# Mutations in a minibinder against 4a-hydroxytetrahydrobiopterin dehydratase

Target, 4a-hydroxytetrahydrobiopterin dehydratase from Microbotryomycetes: MSWCAARRSICWGRGFLGYRMASSSSSSSASPSAPTLRNTPASSTDLAPLLEQGWSLTARASSPHNKLRREFLFKDFSQAFGFMTRTALSAEKLNHHPEWSNVYNKVTVELTTHDRGSSLTGLDVRLATRIGQYAQETGAS

Starting minibinder, 73 residues: RTIRVRPVSQPAVAAVYDENDRLLARRRARRGETVTLNVETPSRSIRLVVRMPDDEVTLIEYAKGPPANIEIQ

Predicted starting complex, target first:
Amino acid sequence: MSWCAARRSICWGRGFLGYRMASSSSSSSASPSAPTLRNTPASSTDLAPLLEQGWSLTARASSPHNKLRREFLFKDFSQAFGFMTRTALSAEKLNHHPEWSNVYNKVTVELTTHDRGSSLTGLDVRLATRIGQYAQETGAS
Amino acid sequence: RTIRVRPVSQPAVAAVYDENDRLLARRRARRGETVTLNVETPSRSIRLVVRMPDDEVTLIEYAKGPPANIEIQ
Repeated sequence: MSWCAARRSICWGRGFLGYRMASSSSSSSASPSAPTLRNTPASSTDLAPLLEQGWSLTARASSPHNKLRREFLFKDFSQAFGFMTRTALSAEKLNHHPEWSNVYNKVTVELTTHDRGSSLTGLDVRLATRIGQYAQETGAS
Repeated sequence: RTIRVRPVSQPAVAAVYDENDRLLARRRARRGETVTLNVETPSRSIRLVVRMPDDEVTLIEYAKGPPANIEIQ
């Protein structure tokens, strides 16, 4: 039943968030350009703040690739659309785009890096971080 | 922590485990029914598993936090 038994790139057994991310890169690179971020697997250290903020790490058995997922509720559609507009601009700048949907004041966002076996990379972490900032500034709950 | 699960298109069994794979809660949900799982654990994170006849969805989240409302297609 351990997550890591079902997933190659993320291992959850003894505190998924801190210690069992065997796929984390030991790269010494600190410069996070978009190409570098795409080639950098998301580490448990990168993911921990996102989970604290309300992101979920999710996968389906029918499509067993890890995604970051979060739902946001806004006051109304205008706020949801403004949030999506800011998100879209950041996504385009990174050349990395979410799988998402909107129903009135609710926006559901999923992030994964498809060309890395639908796994999580630095691009997912960077975009999730920006999305969380925009949601907070827009008054999401 | 309170977790509400609603399977939209199929019935499901929703189960929550701690970091040591100990079952904390389990509920059956009919198609479209919202069920509530209330869990307490010293673990930092929890694993929600929603099992349906033809698929299974797993989510990992922090054990502490506001109530979650999760719809599963």

The site centred on a target strand running from S56 to R60, the loop after it, and nearby residues including W3, W12, L51 and E52. In the starting design, binder residues 55–62 lay along that strand, with binder E56, T58 and I60 making backbone hydrogen bonds to target A61, A59 and L57, respectively.

All structures and binding effects described here were computed, and none is an experimental result. Each variant was compared with the reference, meaning the best design up to that point.

## L59→Q

L59→Q was predicted to diminish binding sharply and was not kept. Binder L59, in the pairing strand, had rested against target T58, whereas the glutamine variant could not be placed reliably on the target. A polar amide was probably a poor substitute for a hydrophobic side chain lying across the paired strands.

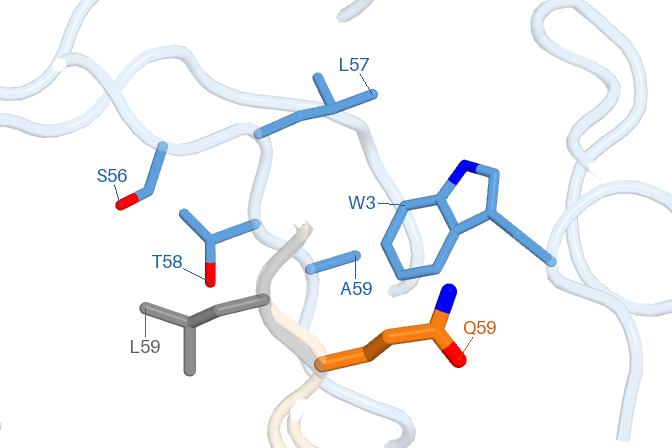
L59→Q overlaid on the reference pose near target S56, L57 and T58, with the old side chain gray, the new one orange and target residues blue. Dashes in these pictures mark polar contacts in a single prediction; only those that persist from model to model count as bonds in the text.

## E56→Y

E56→Y gave a far poorer predicted binder, so the reference stood. Binder E56 had shared a backbone hydrogen bond with target A61, and with tyrosine no convincing complex formed. Tyrosine has the same backbone groups, so that contact alone did not explain the loss.

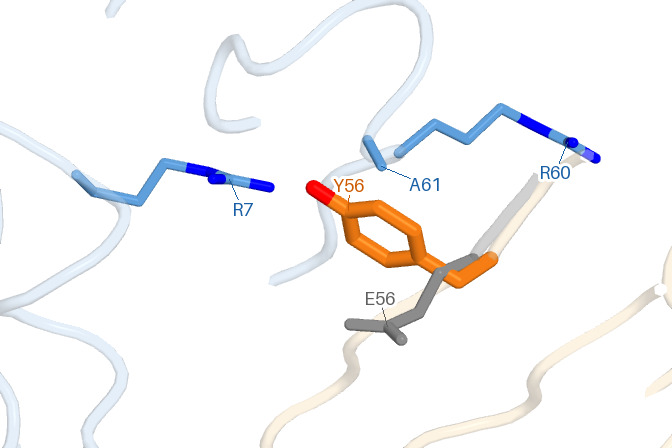
E56→Y superimposed on the reference pose, with target R7, R60 and A61.

## S45→F

S45→F was predicted to boost binding and became the reference. Binder S45, in the strand preceding the pairing strand, had only grazed target F16. Phenylalanine reached target W12, F16, A48 and L51, although binder Y62 lost its contact with L51. The ring probably helped by covering a hydrophobic patch that serine was too small and polar to use.

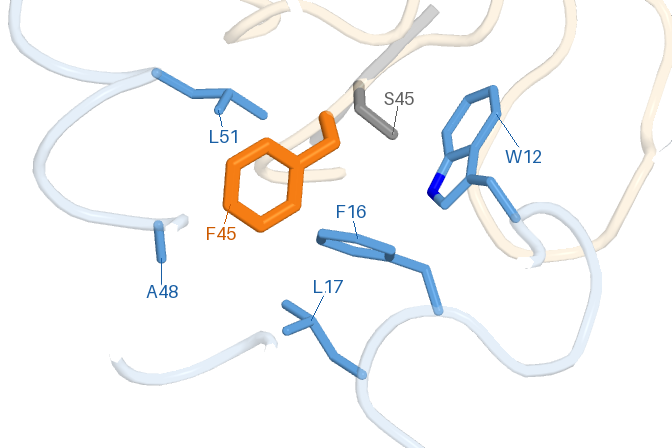
S45→F among target W12, F16, L17, A48 and L51.

## R47→Y/I72→Y

By the model, R47→Y/I72→Y was less likely to bind, and both mutations were dropped. Binder R47 had lain against target W12 in the reference, while Y47 found no lasting partner. Binder position 72 only brushed target R60 with either side chain, but the backbone of neighbouring Q73 lost its hydrogen bond to R60. Losing this bond or the arginine–tryptophan contact could have mattered, and the two mutations were not tested separately.

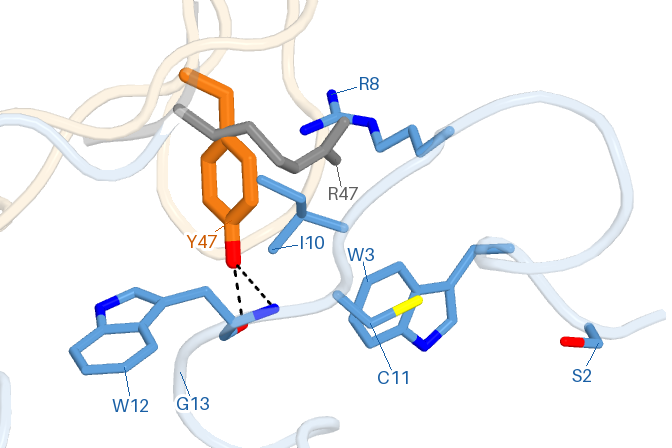
R47→Y with target W3, I10, W12 and their neighbours.

## D55→Y

The model rated D55→Y as very harmful, and aspartate was retained. At the start of the pairing strand, binder D55 had formed a salt bridge with target R60 and hydrogen bonds to the backbone of target A61 and S62, as well as to the S62 side chain. The tyrosine variant had no dependable bound position. A bulky, neutral ring presumably could not reproduce this compact polar network.

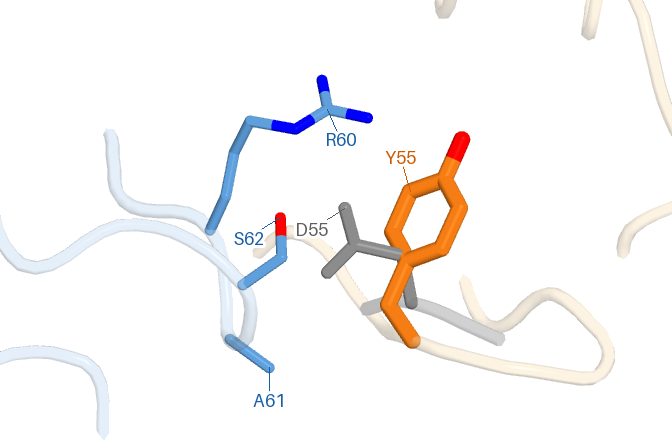
D55→Y laid over the reference pose beside target R60, A61 and S62.

## E19→Y/E56→V

E19→Y/E56→V was a much poorer predicted binder and was set aside. Binder loop residue E19 had contacted target W12, and binder E56 had paired with target A61, but the variant could not be placed with confidence. The earlier E56→Y result made position 56 a plausible cause, although a contribution from E19→Y could not be excluded.

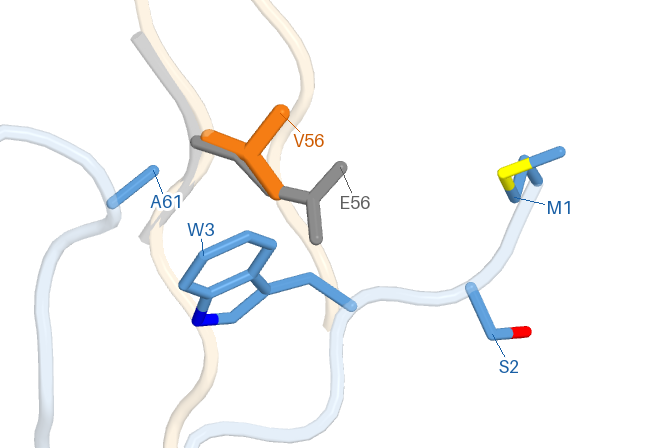
E56→V overlaid on the reference pose, with target M1, S2, W3 and A61.

## D55→A

With D55→A, predicted binding fell steeply, leaving the reference unchanged. Alanine removed the carboxylate that had engaged target R60, A61 and S62, and the model found no reliable binding arrangement. Since both a small and a large replacement fared badly, the missing charge and hydrogen bonds seemed a better explanation than crowding.

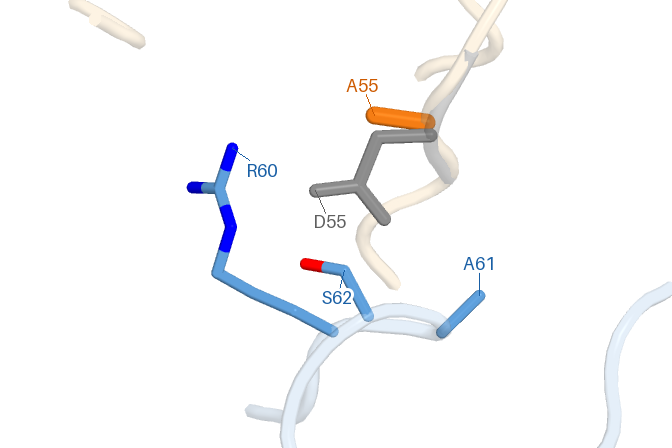
D55→A superimposed on the reference pose next to target R60, A61 and S62.

## I46→V/D55→G

I46→V/D55→G was far less likely to bind, by the model, and was discarded. Binder I46, a strand residue, had made only glancing contact with target W12, whereas D55 had held the polar network around target R60. The variant's placement was again uncertain. Loss of the aspartate was the likelier cause given the other mutations at 55, though I46→V was not examined alone.

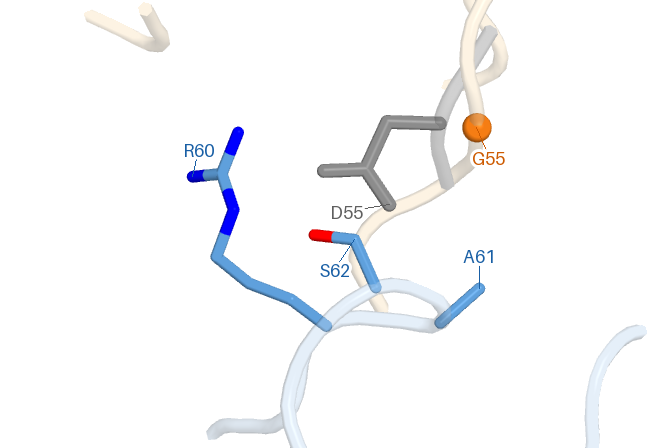
D55→G laid over the reference pose, facing target R60, A61 and S62.

## L59→I

L59→I produced a better predicted binder and was carried forward with F45. Leucine had packed against target S56 and T58, while isoleucine only skimmed S56, L57 and T58. Binder E61 also lost its hydrogen bond to target S56, so the contacts did not account for the gain. One inference, consistent with L59→Q, was that this position needed a hydrophobic residue and that β-branched isoleucine better supported the strand conformation.

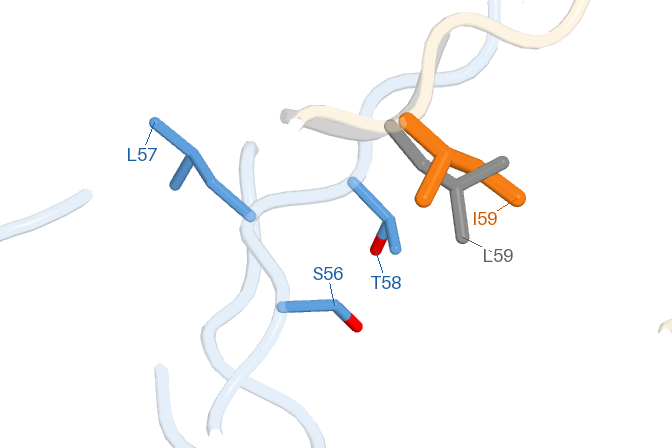
L59→I opposite target S56, L57 and T58.

## T58→M

T58→M was predicted to be harmless but offered no clear gain, so threonine stayed. Methionine preserved the backbone hydrogen bond to target A59 and added contacts with target A5 and I10. Strand pairing appeared to matter more here than extra reach toward the target's N-terminal segment.

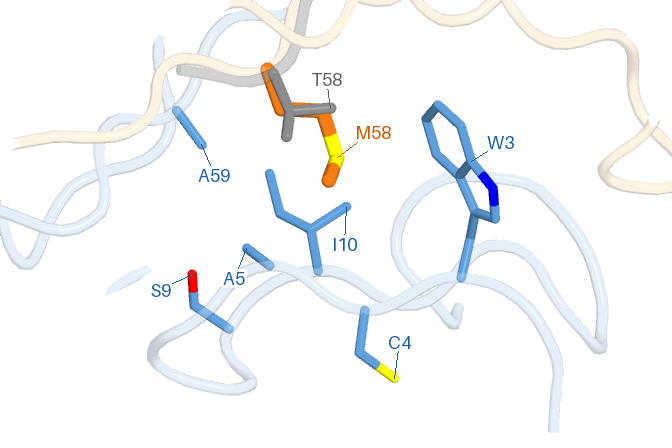
T58→M with target A5, I10, A59 and nearby residues.

## I60→R

I60→R greatly diminished predicted binding and was rejected. Binder I60 had nestled among target I10, W12, F16 and L57. Arginine kept the backbone hydrogen bond to L57 and still touched W12 and L57, but it lost I10 and F16, and the binder shifted on the target. Placing a charge in this hydrophobic cluster was probably costly even with the backbone bond intact.

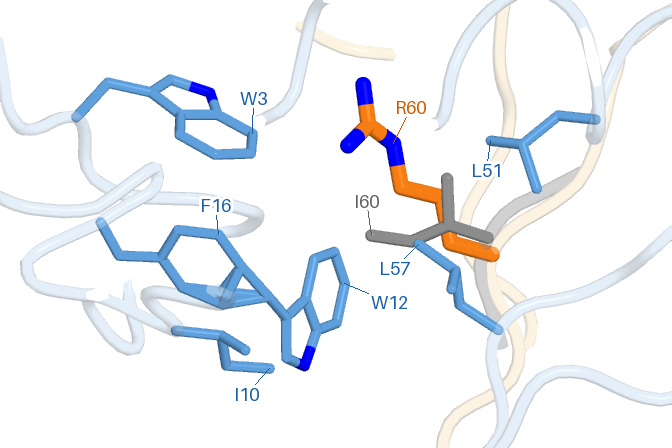
I60→R among target I10, W12, F16 and L57.

## Y62→A

The model found Y62→A helpful, and it joined F45 and I59 in the reference. At the far end of the pairing strand, binder Y62 had leaned on target helix residue E52, while alanine made only faint contact with target L51 and E52. No new interaction explained the improvement. The tyrosine, which had lost its L51 contact when F45 arrived, may have been more bulk than this corner comfortably held.

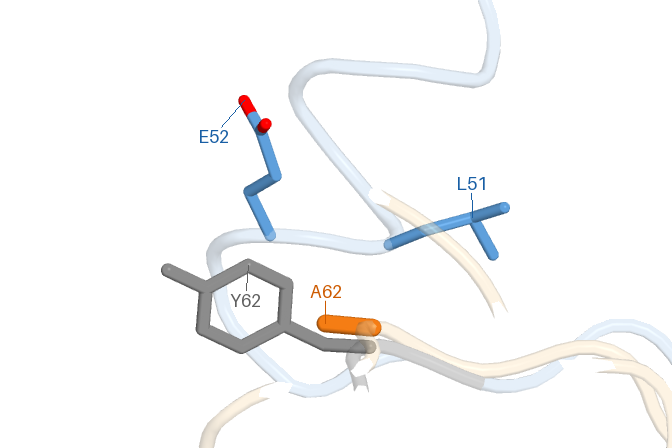
Y62→A beside target L51 and E52.

## A62→S/I72→Q

A62→S/I72→Q left predicted binding about the same and was not adopted. Serine at binder position 62 grazed target L51 and E52, much as alanine had. Binder Q72 gained a hydrogen bond to target R60, which I72 had scarcely touched, while the bond from the binder Q73 backbone to R60 disappeared. One hydrogen bond may simply have replaced another.

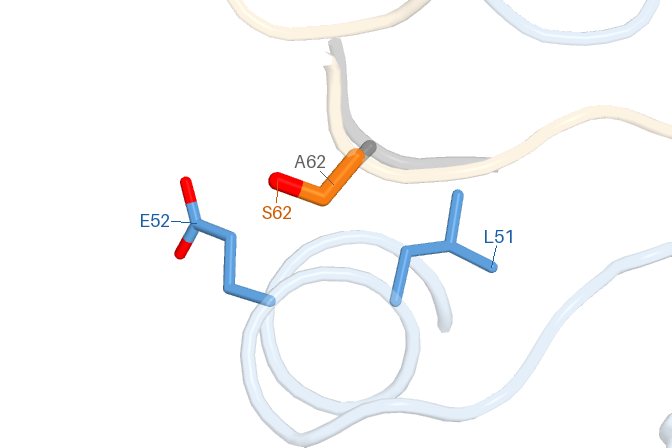
A62→S next to target L51 and E52.

## E19→I/E61→M

Together, E19→I/E61→M were predicted to boost binding, and both entered the reference. Binder E19 had no persistent target contact by this stage, whereas I19 packed against target Y19. In the pairing strand, binder E61 had rested on target S56, which M61 touched only lightly. The new hydrophobic loop contact could have helped, as could removing two negative charges, but neither mutation could be credited alone.

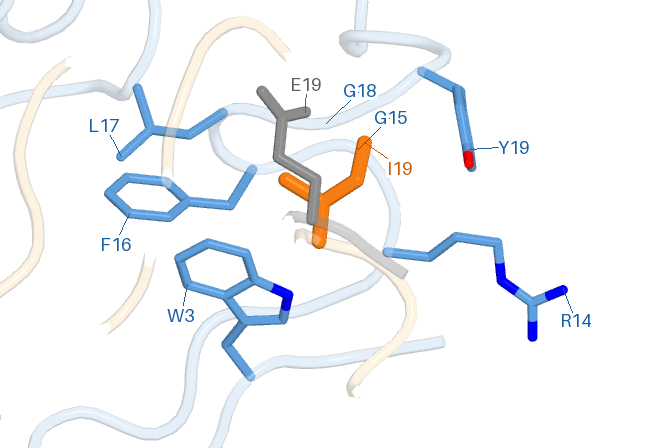
E19→I near target W3 and the target stretch from R14 to Y19.

## Q73→D

Q73→D was neutral in the model, and glutamine was retained. The binder's last residue made the same backbone hydrogen bond to target R60 in both versions. The added negative charge produced no salt bridge with that arginine, suggesting that the side chain mattered little.

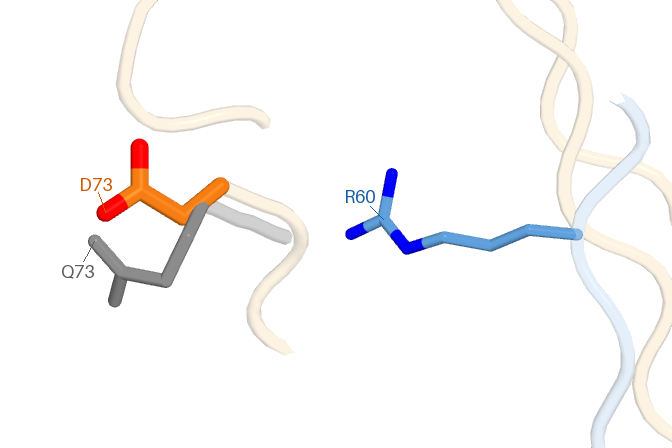
Q73→D with target R60.

## V57→M

By the model, V57→M was about as likely to bind as the reference, which remained in place. Binder V57, in the pairing strand, had packed against target R60. Methionine kept that contact and also reached target T58, and binder I59 now settled against T58 too. The extra packing may have been offset by methionine's greater flexibility.

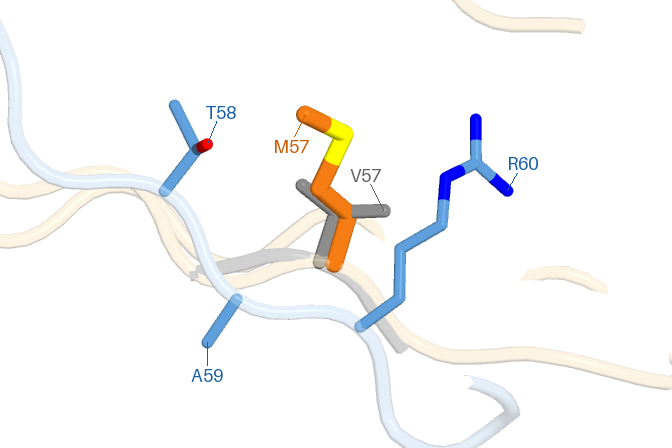
V57→M opposite target T58, A59 and R60.

## V57→I

V57→I made little difference to predicted binding and was not carried forward. Isoleucine lay against target R60 just as valine had. Both are hydrophobic and β-branched, and valine apparently already supplied the packing this position needed.

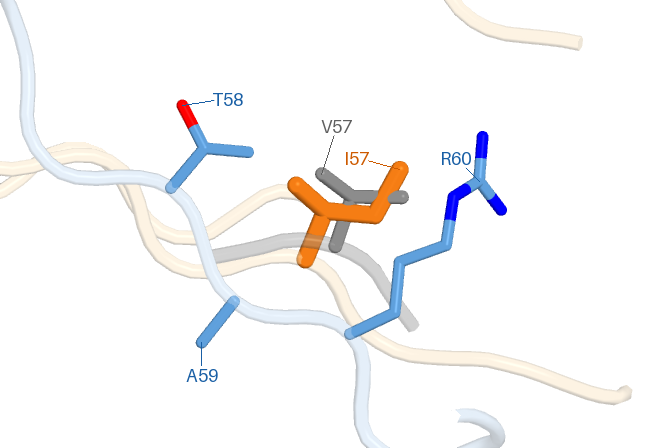
V57→I alongside target T58, A59 and R60.

## The final design

The best design overall carried E19→I/S45→F/L59→I/E61→M/Y62→A: RTIRVRPVSQPAVAAVYDINDRLLARRRARRGETVTLNVETPSRFIRLVVRMPDDEVTIIMAAKGPPANIEIQ

It was a far better predicted binder than the start, with a confidently modelled interface. The backbone pairing and the D55 network were preserved. In this model, binder F45 lay against target L17, A48 and L51, binder I60 against target W12 and L57, and binder I19 against target Y19. Binder R47 contacted target W3, while target E52 touched binder A62 and formed a salt bridge with binder R44.

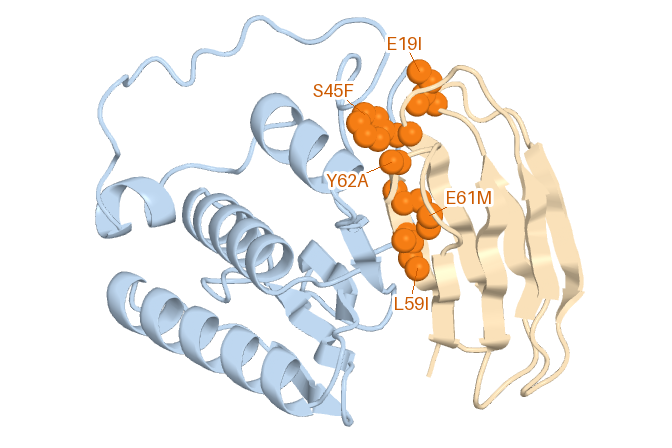
The whole final complex, with the target pale blue, the binder pale orange and side chains that differ from the start shown as orange spheres.

## What the target wanted from a binder

The predictions favored a binder strand paired with the target's through the backbone of positions 56, 58 and 60, with aspartate at 55 for target R60, A61 and S62. They also favored hydrophobic packing from isoleucine at 60 and phenylalanine at 45, a β-branched hydrophobic residue at 59, and a small residue at 62. Isoleucine at 19 and methionine at 61 were favored as a pair. Glutamate at 56 was best retained, as was arginine at 47 on weaker evidence.

The mutations to avoid, by the model, were removal of the carboxylate at binder position 55, tyrosine at 56, polar glutamine at 59 and charged arginine at 60. Larger hydrophobic side chains at 57 or 58 and an acid at 73 were tolerated but brought no clear predicted benefit.